Designing a minibinder against an HTH hxlR-type protein

A tryptophan, with phenylalanines nearby, marks the binding site on this target, an HTH hxlR-type domain-containing protein from Bacilli.

Target sequence: MKSETENNCLTGDYGFENIERLVTMIGGKWKIQIIYHLSGNPNIRYGQLKRKIPEVSHKILSAQLKDLEKDKLILRIEHDEVVPRVEYLLTELGRSLLPVYEVFGNWCDENKHIFRRVEI

Starting 73-residue minibinder: MSAELRAARQRLIEQLDKMGAPEEAQEAALEAMDIEIRKIEAKGRPPTRKELLQAYLPGMMGLMAARMILESQ

Computed backbone of the complex, before any changes:
Amino acid sequence: MKSETENNCLTGDYGFENIERLVTMIGGKWKIQIIYHLSGNPNIRYGQLKRKIPEVSHKILSAQLKDLEKDKLILRIEHDEVVPRVEYLLTELGRSLLPVYEVFGNWCDENKHIFRRVEI
Amino acid sequence: MSAELRAARQRLIEQLDKMGAPEEAQEAALEAMDIEIRKIEAKGRPPTRKELLQAYLPGMMGLMAARMILESQ
Repeated sequence: MKSETENNCLTGDYGFENIERLVTMIGGKWKIQIIYHLSGNPNIRYGQLKRKIPEVSHKILSAQLKDLEKDKLILRIEHDEVVPRVEYLLTELGRSLLPVYEVFGNWCDENKHIFRRVEI
Repeated sequence: MSAELRAARQRLIEQLDKMGAPEEAQEAALEAMDIEIRKIEAKGRPPTRKELLQAYLPGMMGLMAARMILESQ
């Protein structure tokens, strides 16, 4: 069908690119954990966040936070104090992802039979 | 399978390859998509835009789940 492959916003993509971008923006163990902890700990400092995710390296955590900030899912607040402090919080967009993660988790629970081998 | 469904399936394979997904994870994500593909093909007509999305989304959710599990190891 010509019109769907030509002028669909995704060129025969039918919304695929939006789904792919969403998975890139919010997927992965570290981004999910960061967003989860920010939802329960507003205005958390970098060191506090690192302690909540002890298995992540500083290099990886810093990079993940930059990605989330670039995607406007979190806000980085730098305080003008004698000793500079950096805090993070979810944006409105970032907080709106919490129901999306809930739907994803429910889907995973419903489809555990598909992913049984991967969990071991 | 219709050309549209085949292209969508190949697109998922490319996403899984970019991620570096191991064979088991790829099989799981593709099975999630293939369940929906089989339902669509049973209708005996070309897939609609909505049906293509309905098949692709579970595949990408499978990819996301595989990524989380692998990173937890």

All structures here, and all verdicts on whether binding rises, falls or holds, are computed rather than measured. The binder's third helix supplies most of the interface, running from target Y14 and F16 past that tryptophan, W107, to target V118. Each round alters the current lead, the best binder so far.

What does E24->K do in helix 2? Computed binding goes up, and this becomes the current lead. The glutamate only grazes target R117 and V118, whereas the lysine hydrogen-bonds to the R117 backbone and rests against V118. A long hydrogen-bond donor probably suits that backbone better than an acid. Nearby, binder I69 gains contact with target F115, and binder L70 with target V118.

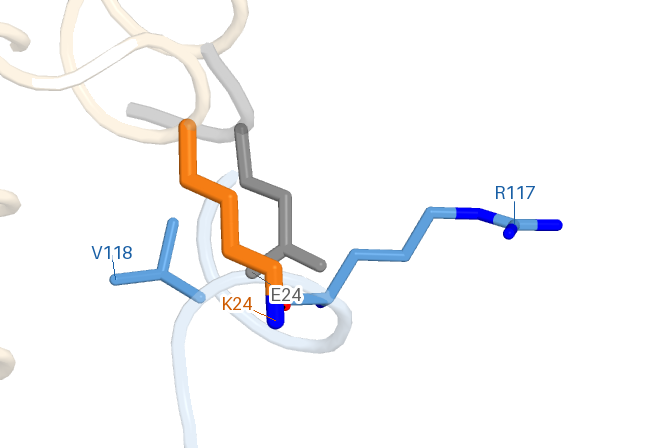
E24->K beside target R117 and V118, with the old side chain gray, the new one orange and target residues blue. The close-ups each come from a single predicted structure, whose polar contacts are dashed; the description keeps to bonds found in a majority of the models.

How does I69->L fare in helix 3? It scores far below the current lead and is dropped. Isoleucine touches target F115, V118 and E119, while leucine keeps only F115. The two are equal in size, so shape seems to matter here.

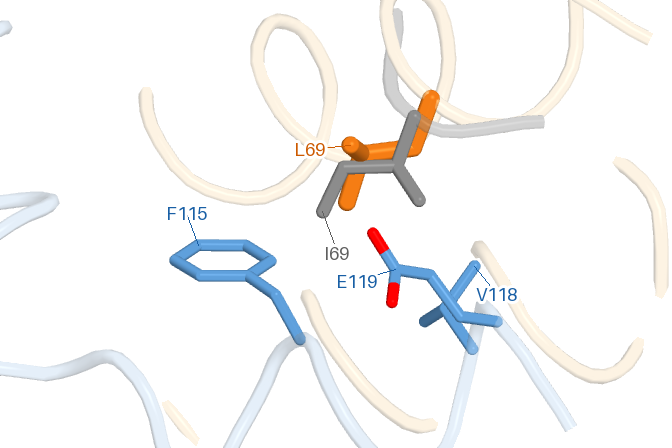
I69->L with target F115, V118 and E119.

What about S72->E, near the binder's end? It is predicted to be deleterious, so serine stays. The serine brushes target K29, and glutamate finds no lasting partner despite its complementary charge. These contacts do not explain the decline.

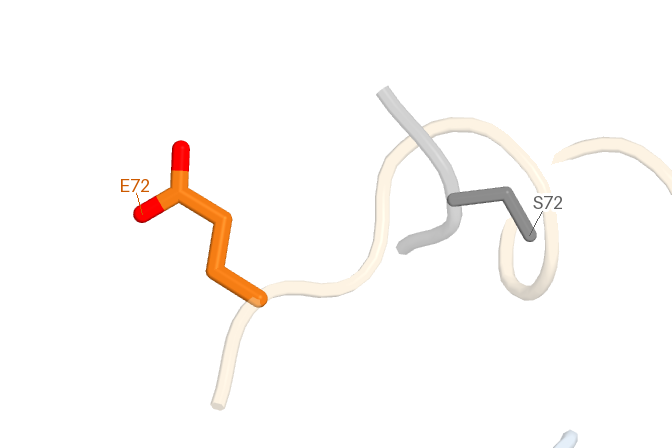
S72->E, with the old binder overlaid on the new pose and no target residue close enough to draw.

What follows from L53->Q in helix 3? Computed binding goes down, and leucine is retained. Contacts with target G15 and F16 give way to packing against target Y14 and a hydrogen bond to its backbone. In this design, the polar bond may not repay the lost nonpolar contact.

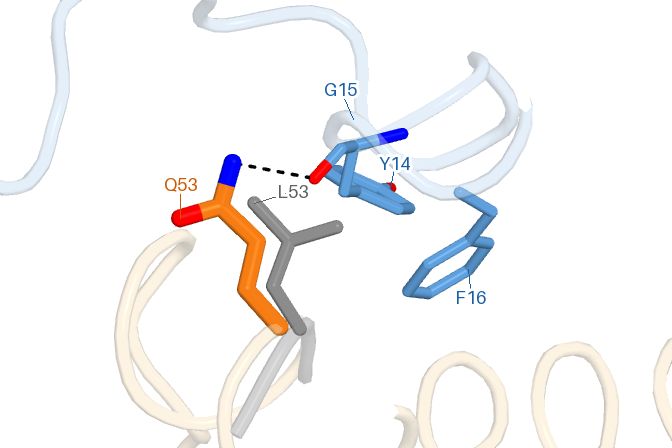
L53->Q with target Y14, G15 and F16, the old binder overlaid on the new pose.

How do A28->S, E31->D and Y56->A work together? The variant is far inferior by the score and is discarded. It cannot be placed reliably on the target. Beforehand, binder A28 meets target F115, binder E31 meets target I114, and binder Y56 lies against target F16, I19 and E20, hydrogen-bonding to the last. Losing that ring could be costly, but the round isolates no substitution.

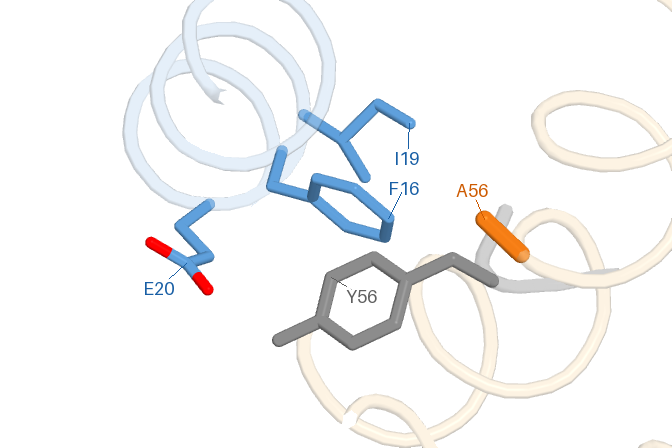
Y56->A overlaid on the earlier pose, with target F16, I19 and E20.

And Y56->L with G62->M and A66->Y? Computed binding falls steeply, leaving the current lead in place. The new pose is uncertain. Leucine cannot make the tyrosine's hydrogen bond, and the other two substitutions add bulk where binder G62 skims target W107 and F115 and binder A66 meets target F115 and V118. Either lost bonding or crowding could be responsible.

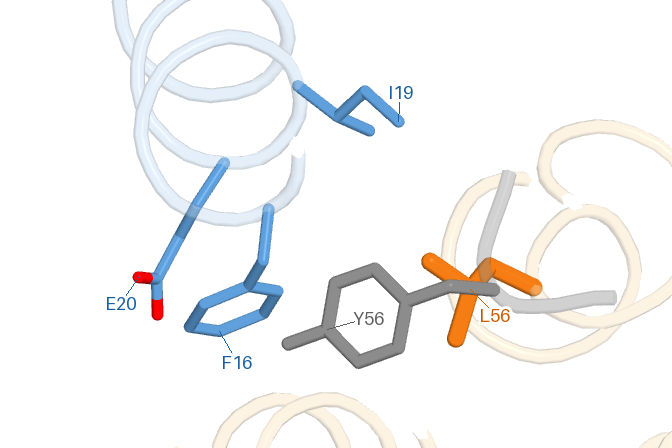
Y56->L with target F16, I19 and E20.

What comes of Q15->Y, R49->V and L52->F? The set is predicted to be strongly deleterious and is not kept. In the current lead, Q15 in helix 1 contacts target E20, while in helix 3, R49 grazes the stretch around target Y14 and binder L52 grazes target F16. With no dependable pose for the variant, the cause stays open.

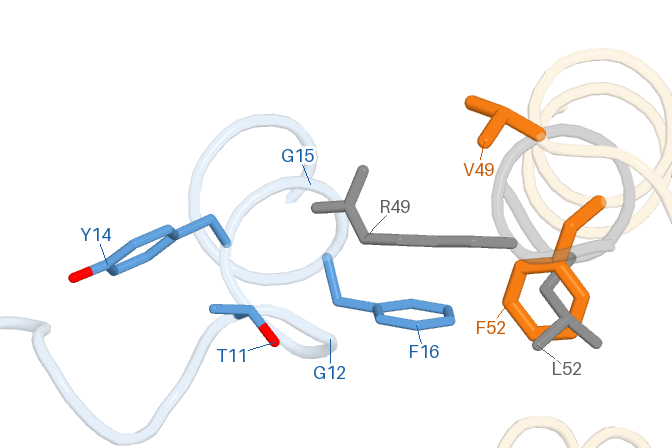
R49->V and L52->F overlaid on the earlier pose, with target T11, G12, Y14, G15 and F16.

What happens with M19->R in helix 1? It scores above the current lead and replaces it. Methionine has no stable target contact, but arginine hydrogen-bonds to target T24 and the backbone of target E20. Its reach and polar tip apparently put an idle position to use.

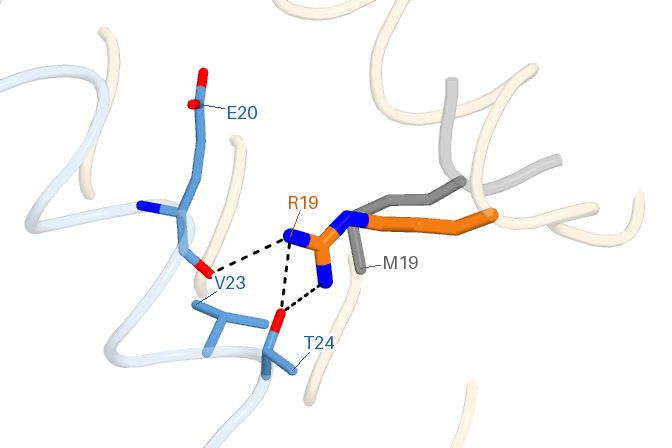
M19->R with target E20, V23 and T24.

Where do P58->S, M61->F and G62->A take the design? The result is superior by the score, and all three carry forward. In helix 3, serine settles against target W107, which proline hardly reaches. Phenylalanine keeps methionine's partners, target F104 and W107, and alanine firms up glycine's faint contact with target W107 and F115. A closer fit to this aromatic patch plausibly outweighs a few contacts lost elsewhere, though no one substitution can claim the gain.

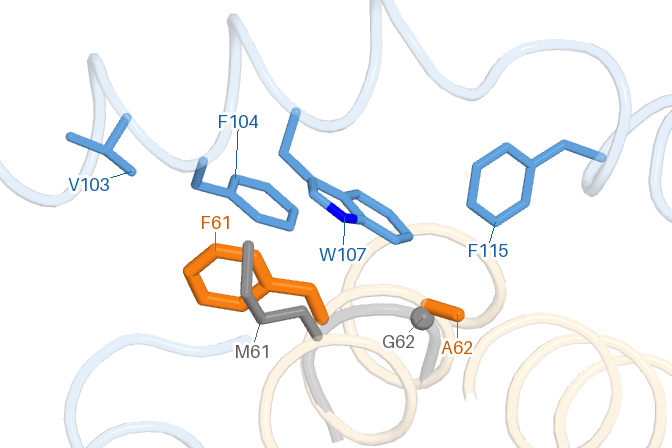
M61->F and G62->A with target V103, F104, W107 and F115.

What is the effect of G59->A in helix 3? It is predicted to be neutral, and glycine remains. Neither residue steadily touches the target, which may be why the added methyl group matters little.

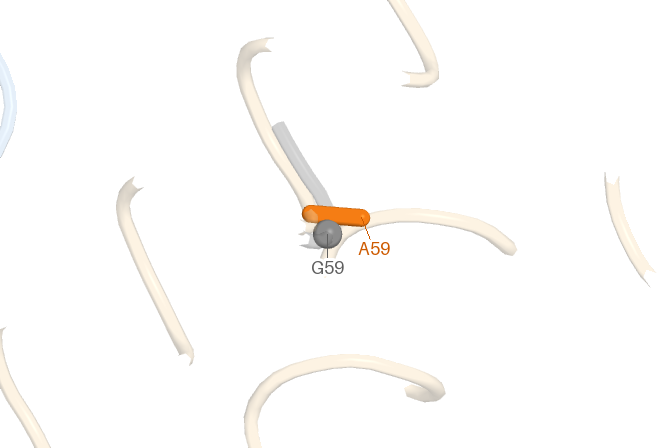
G59->A, with no target residue near enough to draw.

How does L53->Q fare in the current lead? This time it scores about level, and it is not adopted. Leucine sits against target G15, F16 and I19, which glutamine only skims. The contacts do not explain why this loss is tolerated, but the substitution's cost seems to depend on the surrounding design.

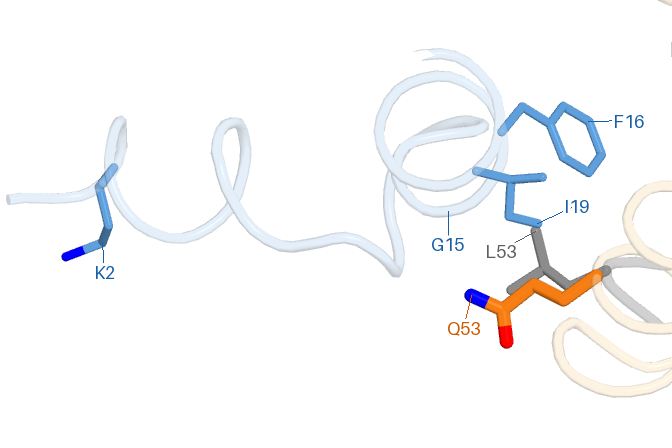
L53->Q with target K2, G15, F16 and I19.

What does I69->F bring? Computed binding goes down sharply, so isoleucine stays. Like leucine, phenylalanine holds target F115 but loses V118 and E119. The hydrogen bond from binder K24 to target R117 also disappears. Both replacements are hydrophobic, which suggests that this spot favors isoleucine's particular shape, branched close to the backbone.

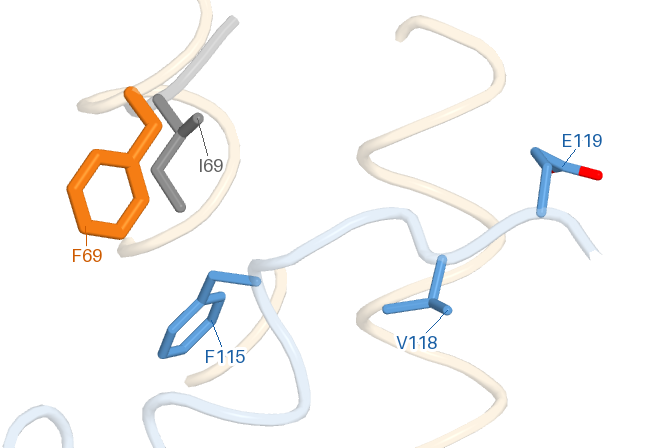
I69->F with target F115, V118 and E119.

What if R11->N, Y56->V and A65->V are combined? They score far below the current lead and are set aside. No trustworthy pose emerges. Asparagine lacks the charge behind binder R11's salt bridges to target D13 and E20, valine at 56 lacks the tyrosine's ring and hydroxyl, and valine at 65 may crowd alanine's partners, target F104 and F115. Any of these could contribute.

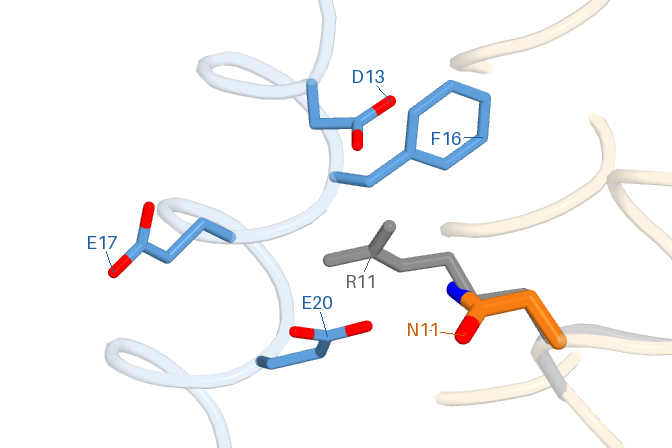
R11->N overlaid on the earlier pose, with target D13, F16, E17 and E20.

How about K24->H, A32->Y and M64->N? This combination is much inferior by the score and is rejected. Its placement is unresolved. The substitutions may disturb binder K24's bond to target R117, overfill binder A32's place against target W107, or weaken binder M64's nonpolar packing with target V23, I26, G27 and F104. Their effects cannot be separated.

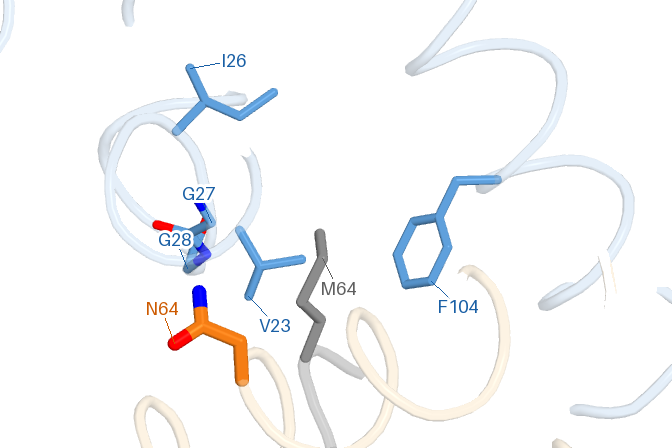
M64->N with target V23, I26, G27, G28 and F104.

What does A28->I do in helix 2? It scores below the current lead, which keeps alanine. Isoleucine adds target I114 and V118 to alanine's contact with F115. However, binder A66 loses target V118, and binder E71 loses its backbone hydrogen bond to target K29. The extra bulk may nudge helix 3 out of position.

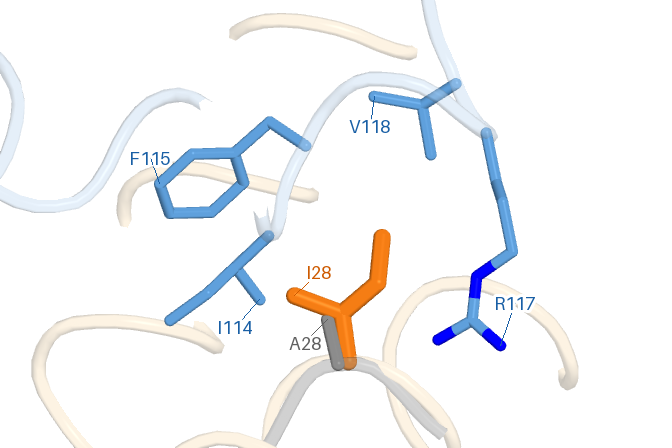
A28->I with target I114, F115, R117 and V118.

And S58->T? Computed binding drops a long way, and serine is kept. Both residues lie against target W107, so the contacts offer no explanation. Threonine's branch might fit poorly here, but that is conjecture.

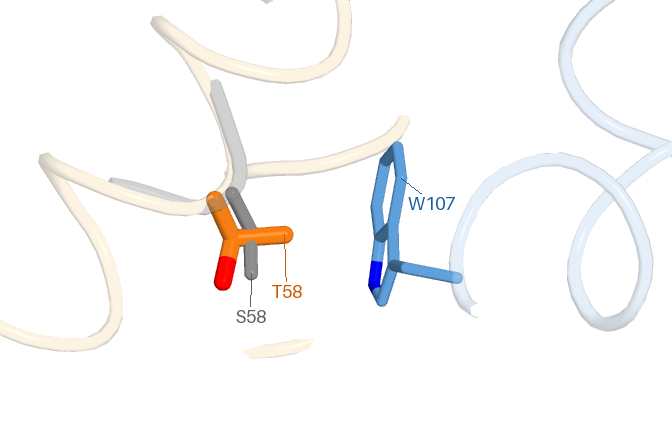
S58->T with target W107.

What results from R19->K? Computed binding is essentially unchanged, and arginine stays. Lysine preserves the hydrogen bond to target T24 while giving up the one to the backbone of target E20, suggesting that a long, positive side chain reaching T24 is enough.

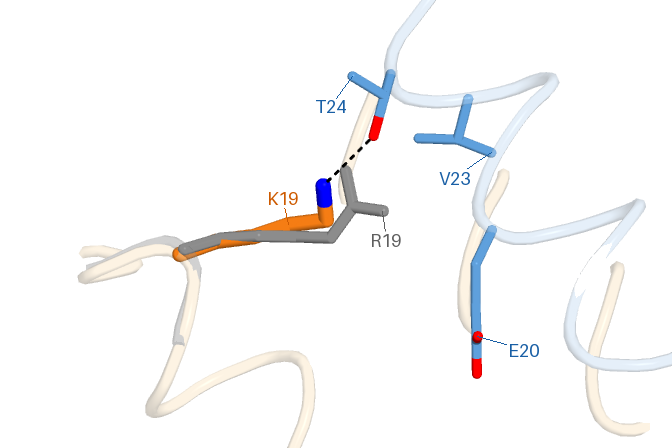
R19->K with target E20, V23 and T24.

Which design is best overall? It carries M19->R, E24->K, P58->S, M61->F and G62->A, scores far above the start, and has a confidently predicted interface.

Final sequence: MSAELRAARQRLIEQLDKRGAPEKAQEAALEAMDIEIRKIEAKGRPPTRKELLQAYLSGMFALMAARMILESQ

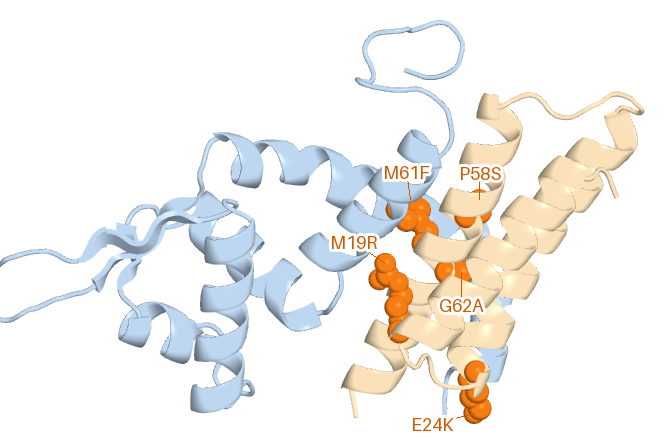
The whole final complex, with the target pale blue, the binder pale orange and side chains that differ from the start as orange spheres.

What does this target want from a binder? The predictions favor a largely nonpolar helix fitted closely to target F104, W107 and F115, with binder F61 among the small S58, A62 and A65. They prefer isoleucine at binder position 69, reaching target V118 and E119, and long hydrogen-bond donors on the other helices: arginine or lysine at 19 for target T24, and lysine at 24 for the backbone of target R117.

The modelled interface also rests on the binder's positive R11 facing target D13 and E20, its aromatic Y56 against target F16, I19 and E20, and its nonpolar M64 near target V23, although these three are only ever changed alongside other positions. The predictions argue against leucine or phenylalanine at binder position 69, threonine at 58 and isoleucine at 28, while glutamine at 53 is neutral at best.